A phenylalanine sits among the hydrophobic strand residues of this site, bordered by loops whose backbone offers hydrogen bonds. The target is the Protein OPI10 homolog from Aedes aegypti, and its partner is a helical minibinder of 93 residues. All structures and binding effects here are model predictions, and experiments might show something different.

Target sequence: MLNALGVICSGRLVQTDFQQISEVQYLINIPEADNVNHVVVFLTGTTPFAEGMAGAVYFSWPDPNAPPTWQFLGYISNSKPSAIFKISQLKKLDEMSNNSAVNVFGANLPISHIAQIGVSIEPESNLMQQTPATTTTDTYYQFGQKMVENFFNFVSSFSVTQSQMMPNPNEAFVPLSTVQTWFTNFQRRLQQNPSFWKS

Starting binder: SIMARHRNTSRAARKHIRKARIYLKKYEESDSIDKEDYRDITDLLITLVAFTLNQFVELGLPGVSYDPGISLEENIRRLESTAAEPEEFLKQN

The predicted pose of the binder on its target:
Amino acid sequence: MLNALGVICSGRLVQTDFQQISEVQYLINIPEADNVNHVVVFLTGTTPFAEGMAGAVYFSWPDPNAPPTWQFLGYISNSKPSAIFKISQLKKLDEMSNNSAVNVFGANLPISHIAQIGVSIEPESNLMQQTPATTTTDTYYQFGQKMVENFFNFVSSFSVTQSQMMPNPNEAFVPLSTVQTWFTNFQRRLQQNPSFWKS
Amino acid sequence: SIMARHRNTSRAARKHIRKARIYLKKYEESDSIDKEDYRDITDLLITLVAFTLNQFVELGLPGVSYDPGISLEENIRRLESTAAEPEEFLKQN
């Protein structure tokens, strides 16, 4: 059978071992997915899609307590036969909390997940209307970054040295370093989980 | 058929190469490129181009081996200059 689809994870050899699970659905496992931040999904060119059809690309991060949840990354087509997807921000929050196999004997064992990429052959016109999951995550990240930069720049523009201050015993003050520490910590949290504000 | 498979592979390869070129130019023009993202994406594109070259060799088409001693952009340029149109090569052979 022809190897029509391929997946590339950064630093790894090409994978073409998709399992066909229906007439239009293909599945591939990505082992040790914790260290995978970007993937390429592509047509090898051996077998093109039928005219008007495209390959919808879905990503699943395993949750042992729930059925698989599939997140739409985007699509590939005969006119766009490869696409680059950033998946680092689609991994579930619980990977940060060390909630899978907590060892009662106190060992902090990293657990390597096997993620899945699915390709579903669908009409391209239908896929053009769908919003990828990464777009929502990127929107939160971009919004958060813009807002905290605006806040930090505003506050910093009013900073004065201690020698420039006039006494005001009824007013509360904070050192600029306190704001800088918060800013740095917030940016780190936002990069790790752009949706942390929802909890 | 062999001719259809070569034609489809050549079309996909050209689009993969075009994507690599566009992405590299976009990243060269950006002042805020995340170095880890750039490295990851460059590595993915190198692997995609190398896979395409290997398919050309397996099909008996002229190809250029990926050279890790030069830039991704230079590897792409060499590939483009070596096999401008695989369909034209197949017609001659």

The binder's second helix lies across target Phe42 and its strand neighbours Ile8, His38, Val40 and Ile84. Its first helix runs past target Gly45, Pro81 and Ser82. Every mutation is in the binder, and each mutant is compared with the current lead, initially the starting binder.

## Positions 16, 47 and 51

What does H16N+T47L+F51Y do across the first two helices? It is predicted to impair binding and is not kept. Binder Asn16 retains histidine's hydrogen bond to target Ser82 but loses target Phe42, Leu43 and Pro81. Binder Leu47 and Tyr51 meet the same partners as their predecessors. This mutant alone cannot show which mutation is responsible.

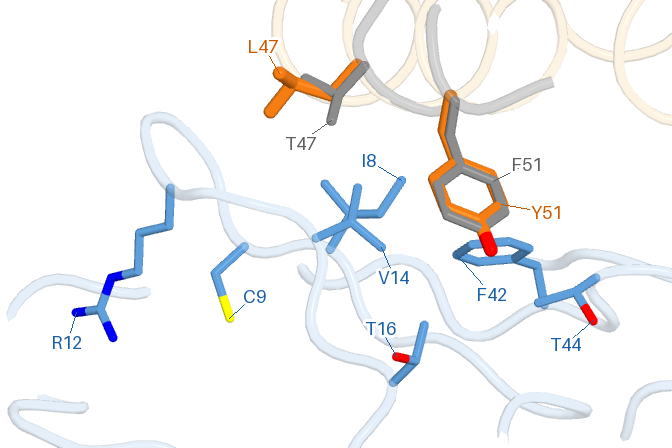
F51Y and T47L near target Ile8, Val14, Phe42 and Thr44, with old side chains gray, new ones orange and target residues blue. The close-ups each come from a single predicted structure, whose polar contacts are dashed; the text counts only contacts that most of the models share.

## Asparagine at 16

How does H16N fare alone? Predicted binding is about the same, so the current lead stays. The smaller amide preserves histidine's hydrogen bonds to target Ser82 and the Leu43 backbone, while giving up contact with target Phe42. This suggests that the ring is dispensable at this first-helix position.

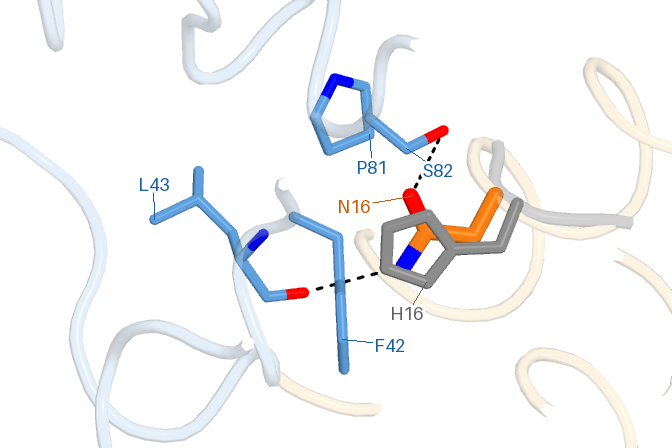
H16N beside target Phe42, Leu43, Pro81 and Ser82.

## Tyrosine at 9

What happens when T9Y puts a ring on the first helix? The mutation is predicted to improve binding and is carried forward. Threonine made a backbone-to-backbone hydrogen bond with target Gly45. Tyrosine rests against that glycine and hydrogen-bonds to the backbone of target Thr44 and Gly45. Glycine leaves its backbone accessible, which may suit a broad, flat ring.

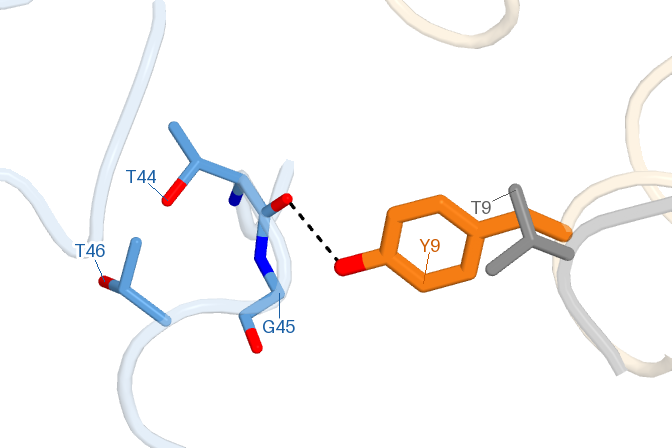
T9Y near target Thr44, Gly45 and Thr46, with the old binder laid onto the new pose.

## Histidine at 40

How does the second helix respond to D40H? This mutation is predicted to impair binding, and aspartate stays. Binder Asp40 touched target Ser10 and hydrogen-bonded to target His38, whereas histidine engages only the serine. The salt bridge from binder Asp37 to target Lys86 also disappears. An acidic side chain may fit this polar patch better.

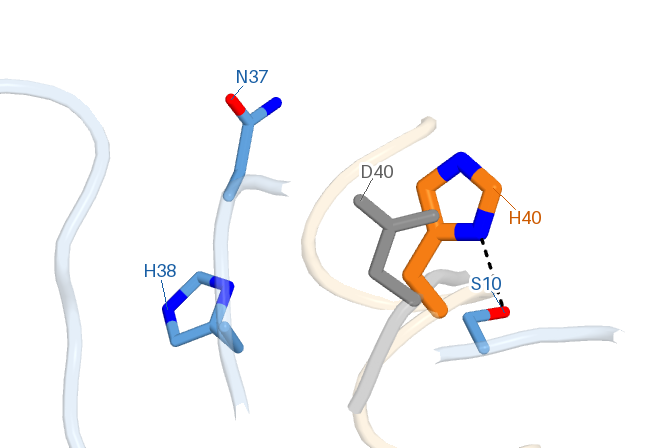
D40H beside target Ser10, Asn37 and His38.

## Isoleucine at 51

What comes of F51I, farther along the second helix? Predicted binding is impaired, so the mutant is set aside. Isoleucine still meets target Val14 and Phe42, but trades target Thr44 for Ile8. A branched side chain probably covers this surface less well than an aromatic ring.

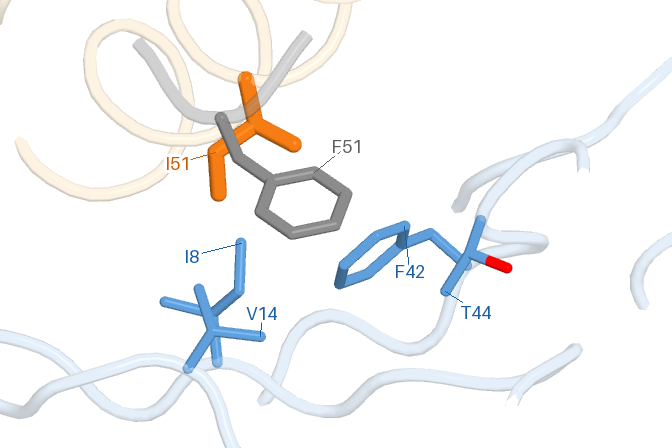
F51I among target Ile8, Val14, Phe42 and Thr44.

## Leucine at 47

What does T47L do by itself? It is predicted to impair binding and is dropped. From the middle of the second helix, threonine touched target Ile8, and leucine extends to target Ser10 and Gly11 as well. Binder Asp43 loses its hydrogen bond to that glycine's backbone, so the added bulk may disturb the fit against the loop.

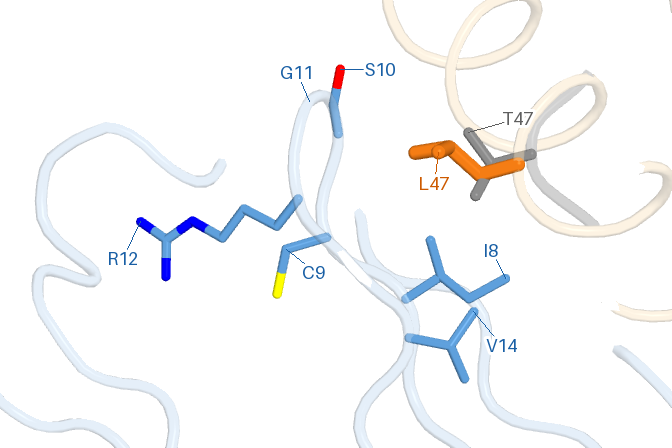
T47L near target Ile8, Ser10 and Gly11.

## Positions 33, 57 and 87

What is the effect of the charge changes in I33E+V57E+E87K? They leave predicted binding about level and are not adopted. In a binder loop, Ile33 lay against target Tyr141, while glutamate only grazes target Gln191. Binder positions 57 and 87, on the second and third helices, make no lasting contact before or after, which may explain the muted response.

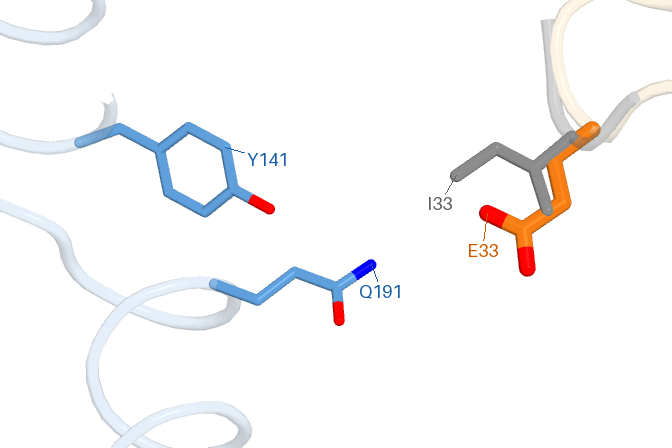
I33E with target Tyr141 and Gln191.

## Threonine at 41

How does I41T, in the second helix, compare? It is predicted to impair binding severely, and isoleucine remains. Binder Ile41 spanned target His38 and Ile84, but the shorter, more polar threonine hardly reaches the histidine. Lost hydrophobic packing across these strands is the likely cost.

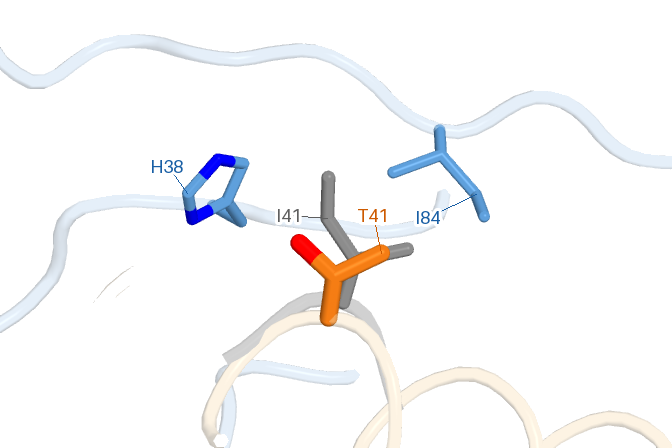
I41T beside target His38 and Ile84.

## Serine at 43

What follows when D43S removes a charge from the second helix? Binding is predicted to improve, making this mutant the current lead. Aspartate hydrogen-bonded to the backbone of target Gly11, and serine bonds to target Ser10 instead. A neutral residue may be easier to accommodate here, since partly burying a carboxylate is costly.

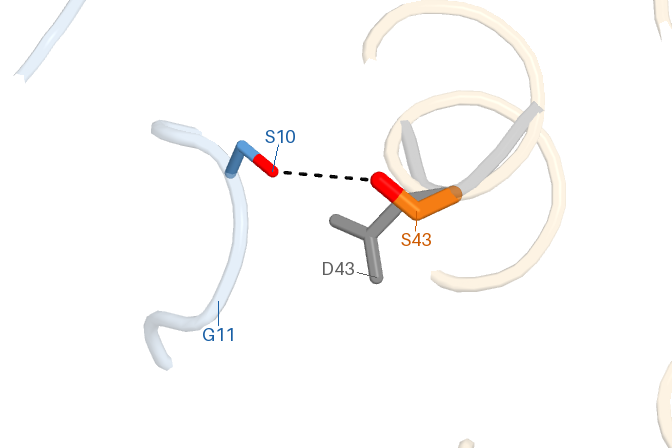
D43S next to target Ser10 and Gly11.

## Valine at 43

What does S43V do at the same spot? Predicted binding is essentially unchanged, and the current lead keeps serine. Valine gives up the hydrogen bond to target Ser10 and only brushes that residue and target Gly11. Serine's advantage over aspartate may therefore owe more to removing the charge than to its own hydrogen bond.

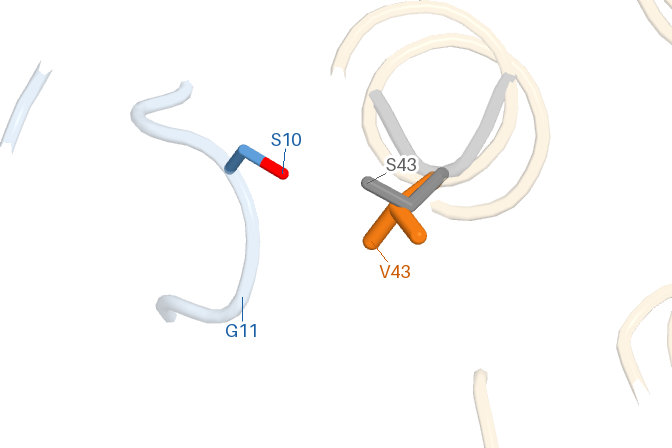
S43V next to target Ser10 and Gly11.

## Glutamine at 47

How does a longer polar side chain fare in T47Q? The mutation is predicted to impair binding, so threonine stays. Both residues lie against target Ile8. Elsewhere, binder Ile41 loses touch with target His38 while other contacts form, and these shifts do not clearly explain the result.

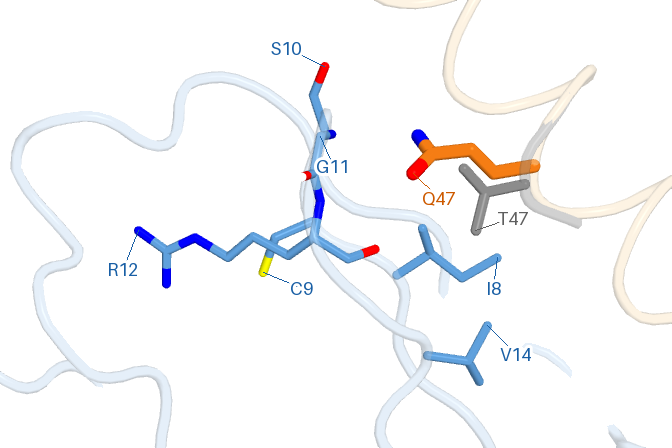
T47Q near target Ile8, Gly11, Arg12 and Val14.

## Positions 9, 40 and 51

Where does Y9L+D40E+F51Y land? Its predicted binding roughly matches that of the current lead, which is retained. Binder Leu9 only skims target Gly45, where tyrosine rested. Binder Glu40 keeps the hydrogen bond to target His38 and swaps target Ser10 for Asn37, while binder Tyr51 preserves phenylalanine's contacts. Keeping an acid and a ring may make those two mutations tolerable, though opposing effects could also cancel.

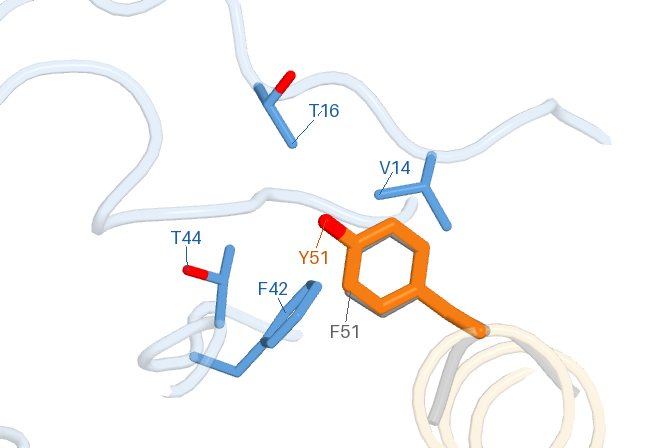
F51Y among target Val14, Thr16, Phe42 and Thr44.

## Positions 16, 43 and 52

What does H16N+S43I+T52Y bring? Together these mutations are predicted to improve binding, and all three enter the current lead. On the second helix, binder Thr52 had no stable partner, whereas tyrosine reaches the backbone of target Leu43 with a hydrogen bond. Binder Asn16 and Ile43 lack their predecessors' hydrogen bonds to target Ser82 and Ser10, respectively, and binder Leu48 gains contact with target Val40. Tyrosine's reach is a plausible contributor, but no mutant isolates it.

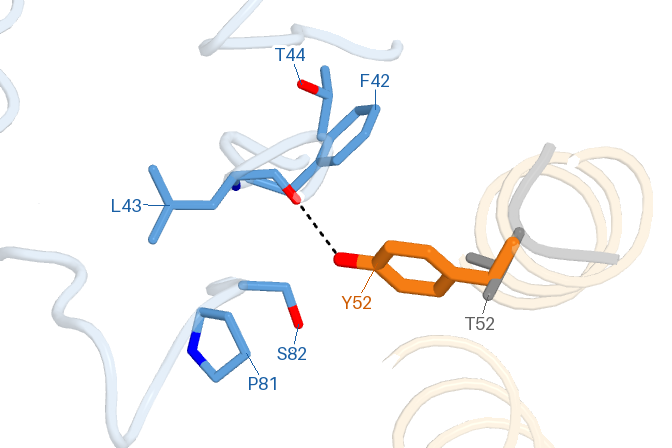
T52Y near target Phe42, Leu43, Thr44, Pro81 and Ser82.

## Valine at 48

What happens when L48V shortens a side chain in the second helix? A large impairment of binding is predicted, and leucine is kept. Valine still touches target Ile8 and Val40 but no longer reaches target Phe42. Binder Tyr9 also loses its contacts with target Thr44 and Gly45. Leucine's length appears necessary to fill this hydrophobic centre.

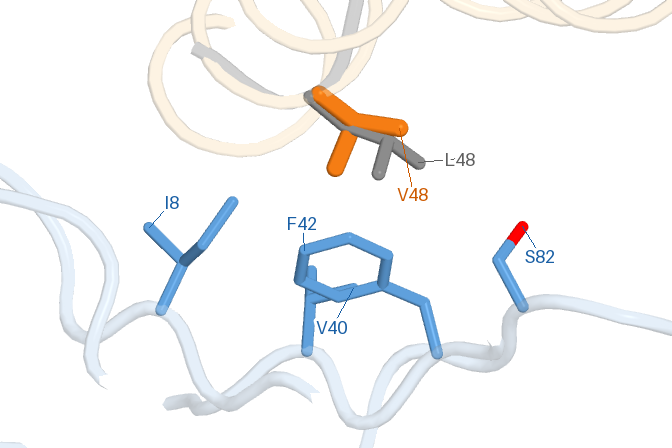
L48V among target Ile8, Val40 and Phe42.

## Positions 5, 16 and 19

How does the first helix take R5P+N16I+K19M? The combination is predicted to impair binding and is discarded. All three positions have only glancing target contacts before and after, though binder Leu48 parts from target Val40. Proline lacks a backbone amide hydrogen and could unsettle the helix, but its effect cannot be separated from the others.

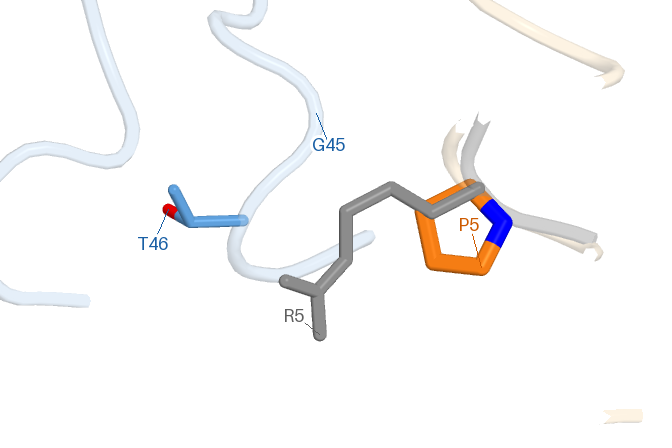
R5P near target Gly45 and Thr46.

## Positions 9, 33 and 52

What results from Y9L+I33F+Y52M? Modelled binding is impaired, and the current lead stands. Binder Phe33 keeps the loop's contact with target Tyr141 and adds target Gln145 and Gln191. However, replacing binder Tyr9 and Tyr52 removes their hydrogen bonds to the backbone of target Thr44 and Leu43, respectively. The extra peripheral contact seems not to compensate, although no single mutation can be blamed.

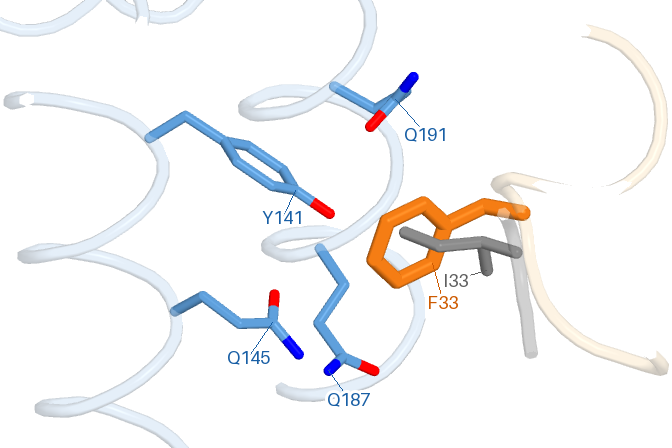
I33F with target Tyr141, Gln145, Gln187 and Gln191.

## Glutamine at 47 with different neighbours

How does T47Q behave now that the binder carries Asn16, Ile43 and Tyr52? Binding is predicted to stay much the same, and the mutation is not adopted. Glutamine keeps threonine's contact with target Ile8 and adds hydrogen bonds to the backbone of target Gly11 and Arg12. Meanwhile, binder Leu44 and Leu48 lose target Val40, and the latter also loses target Ile8. The polar gains may offset these losses. Since T47Q was earlier predicted to impair binding, its effect appears to depend on its surroundings.

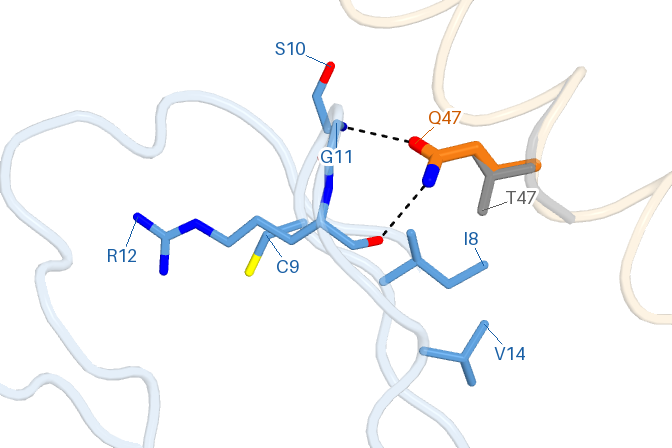
T47Q beside target Ile8, Gly11 and Arg12.

## The resulting binder

The best design overall is the mutant that introduced H16N+S43I+T52Y. It differs from the start by T9Y+H16N+D43I+T52Y, is predicted to bind far better, and has a confidently modelled interface.

Its sequence: SIMARHRNYSRAARKNIRKARIYLKKYEESDSIDKEDYRDITILLITLVAFYLNQFVELGLPGVSYDPGISLEENIRRLESTAAEPEEFLKQN

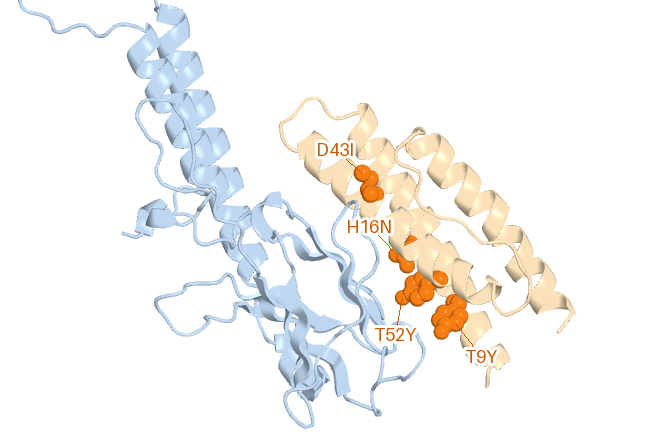
The whole final complex, with the target pale blue, the binder pale orange and side chains that differ from the start as orange spheres.

## What this target wants

The predictions favor a hydrophobic helix face that fully reaches the target's strands. Binder Ile41 spans target His38 and Ile84, and binder Leu48 meets target Ile8, Val40 and Phe42. An aromatic residue at binder position 51 covers target Val14, Phe42 and Thr44. Binder Leu44 and Leu45 complete this face, though neither is varied here.

Around that core, the favored design uses tyrosines at binder positions 9 and 52 to reach the target backbone from Leu43 to Gly45, with only Tyr9 tested alone. The predictions also favor an acid at binder position 40 beside target His38, a neutral residue at binder position 43, and a compact threonine at 47, which neither leucine nor glutamine surpasses.

They argue most strongly against shrinking the core, as in I41T or L48V. They also disfavor histidine at binder position 40, isoleucine at 51 and leucine at 47, along with the combinations that put proline in the first helix or replace both Tyr9 and Tyr52.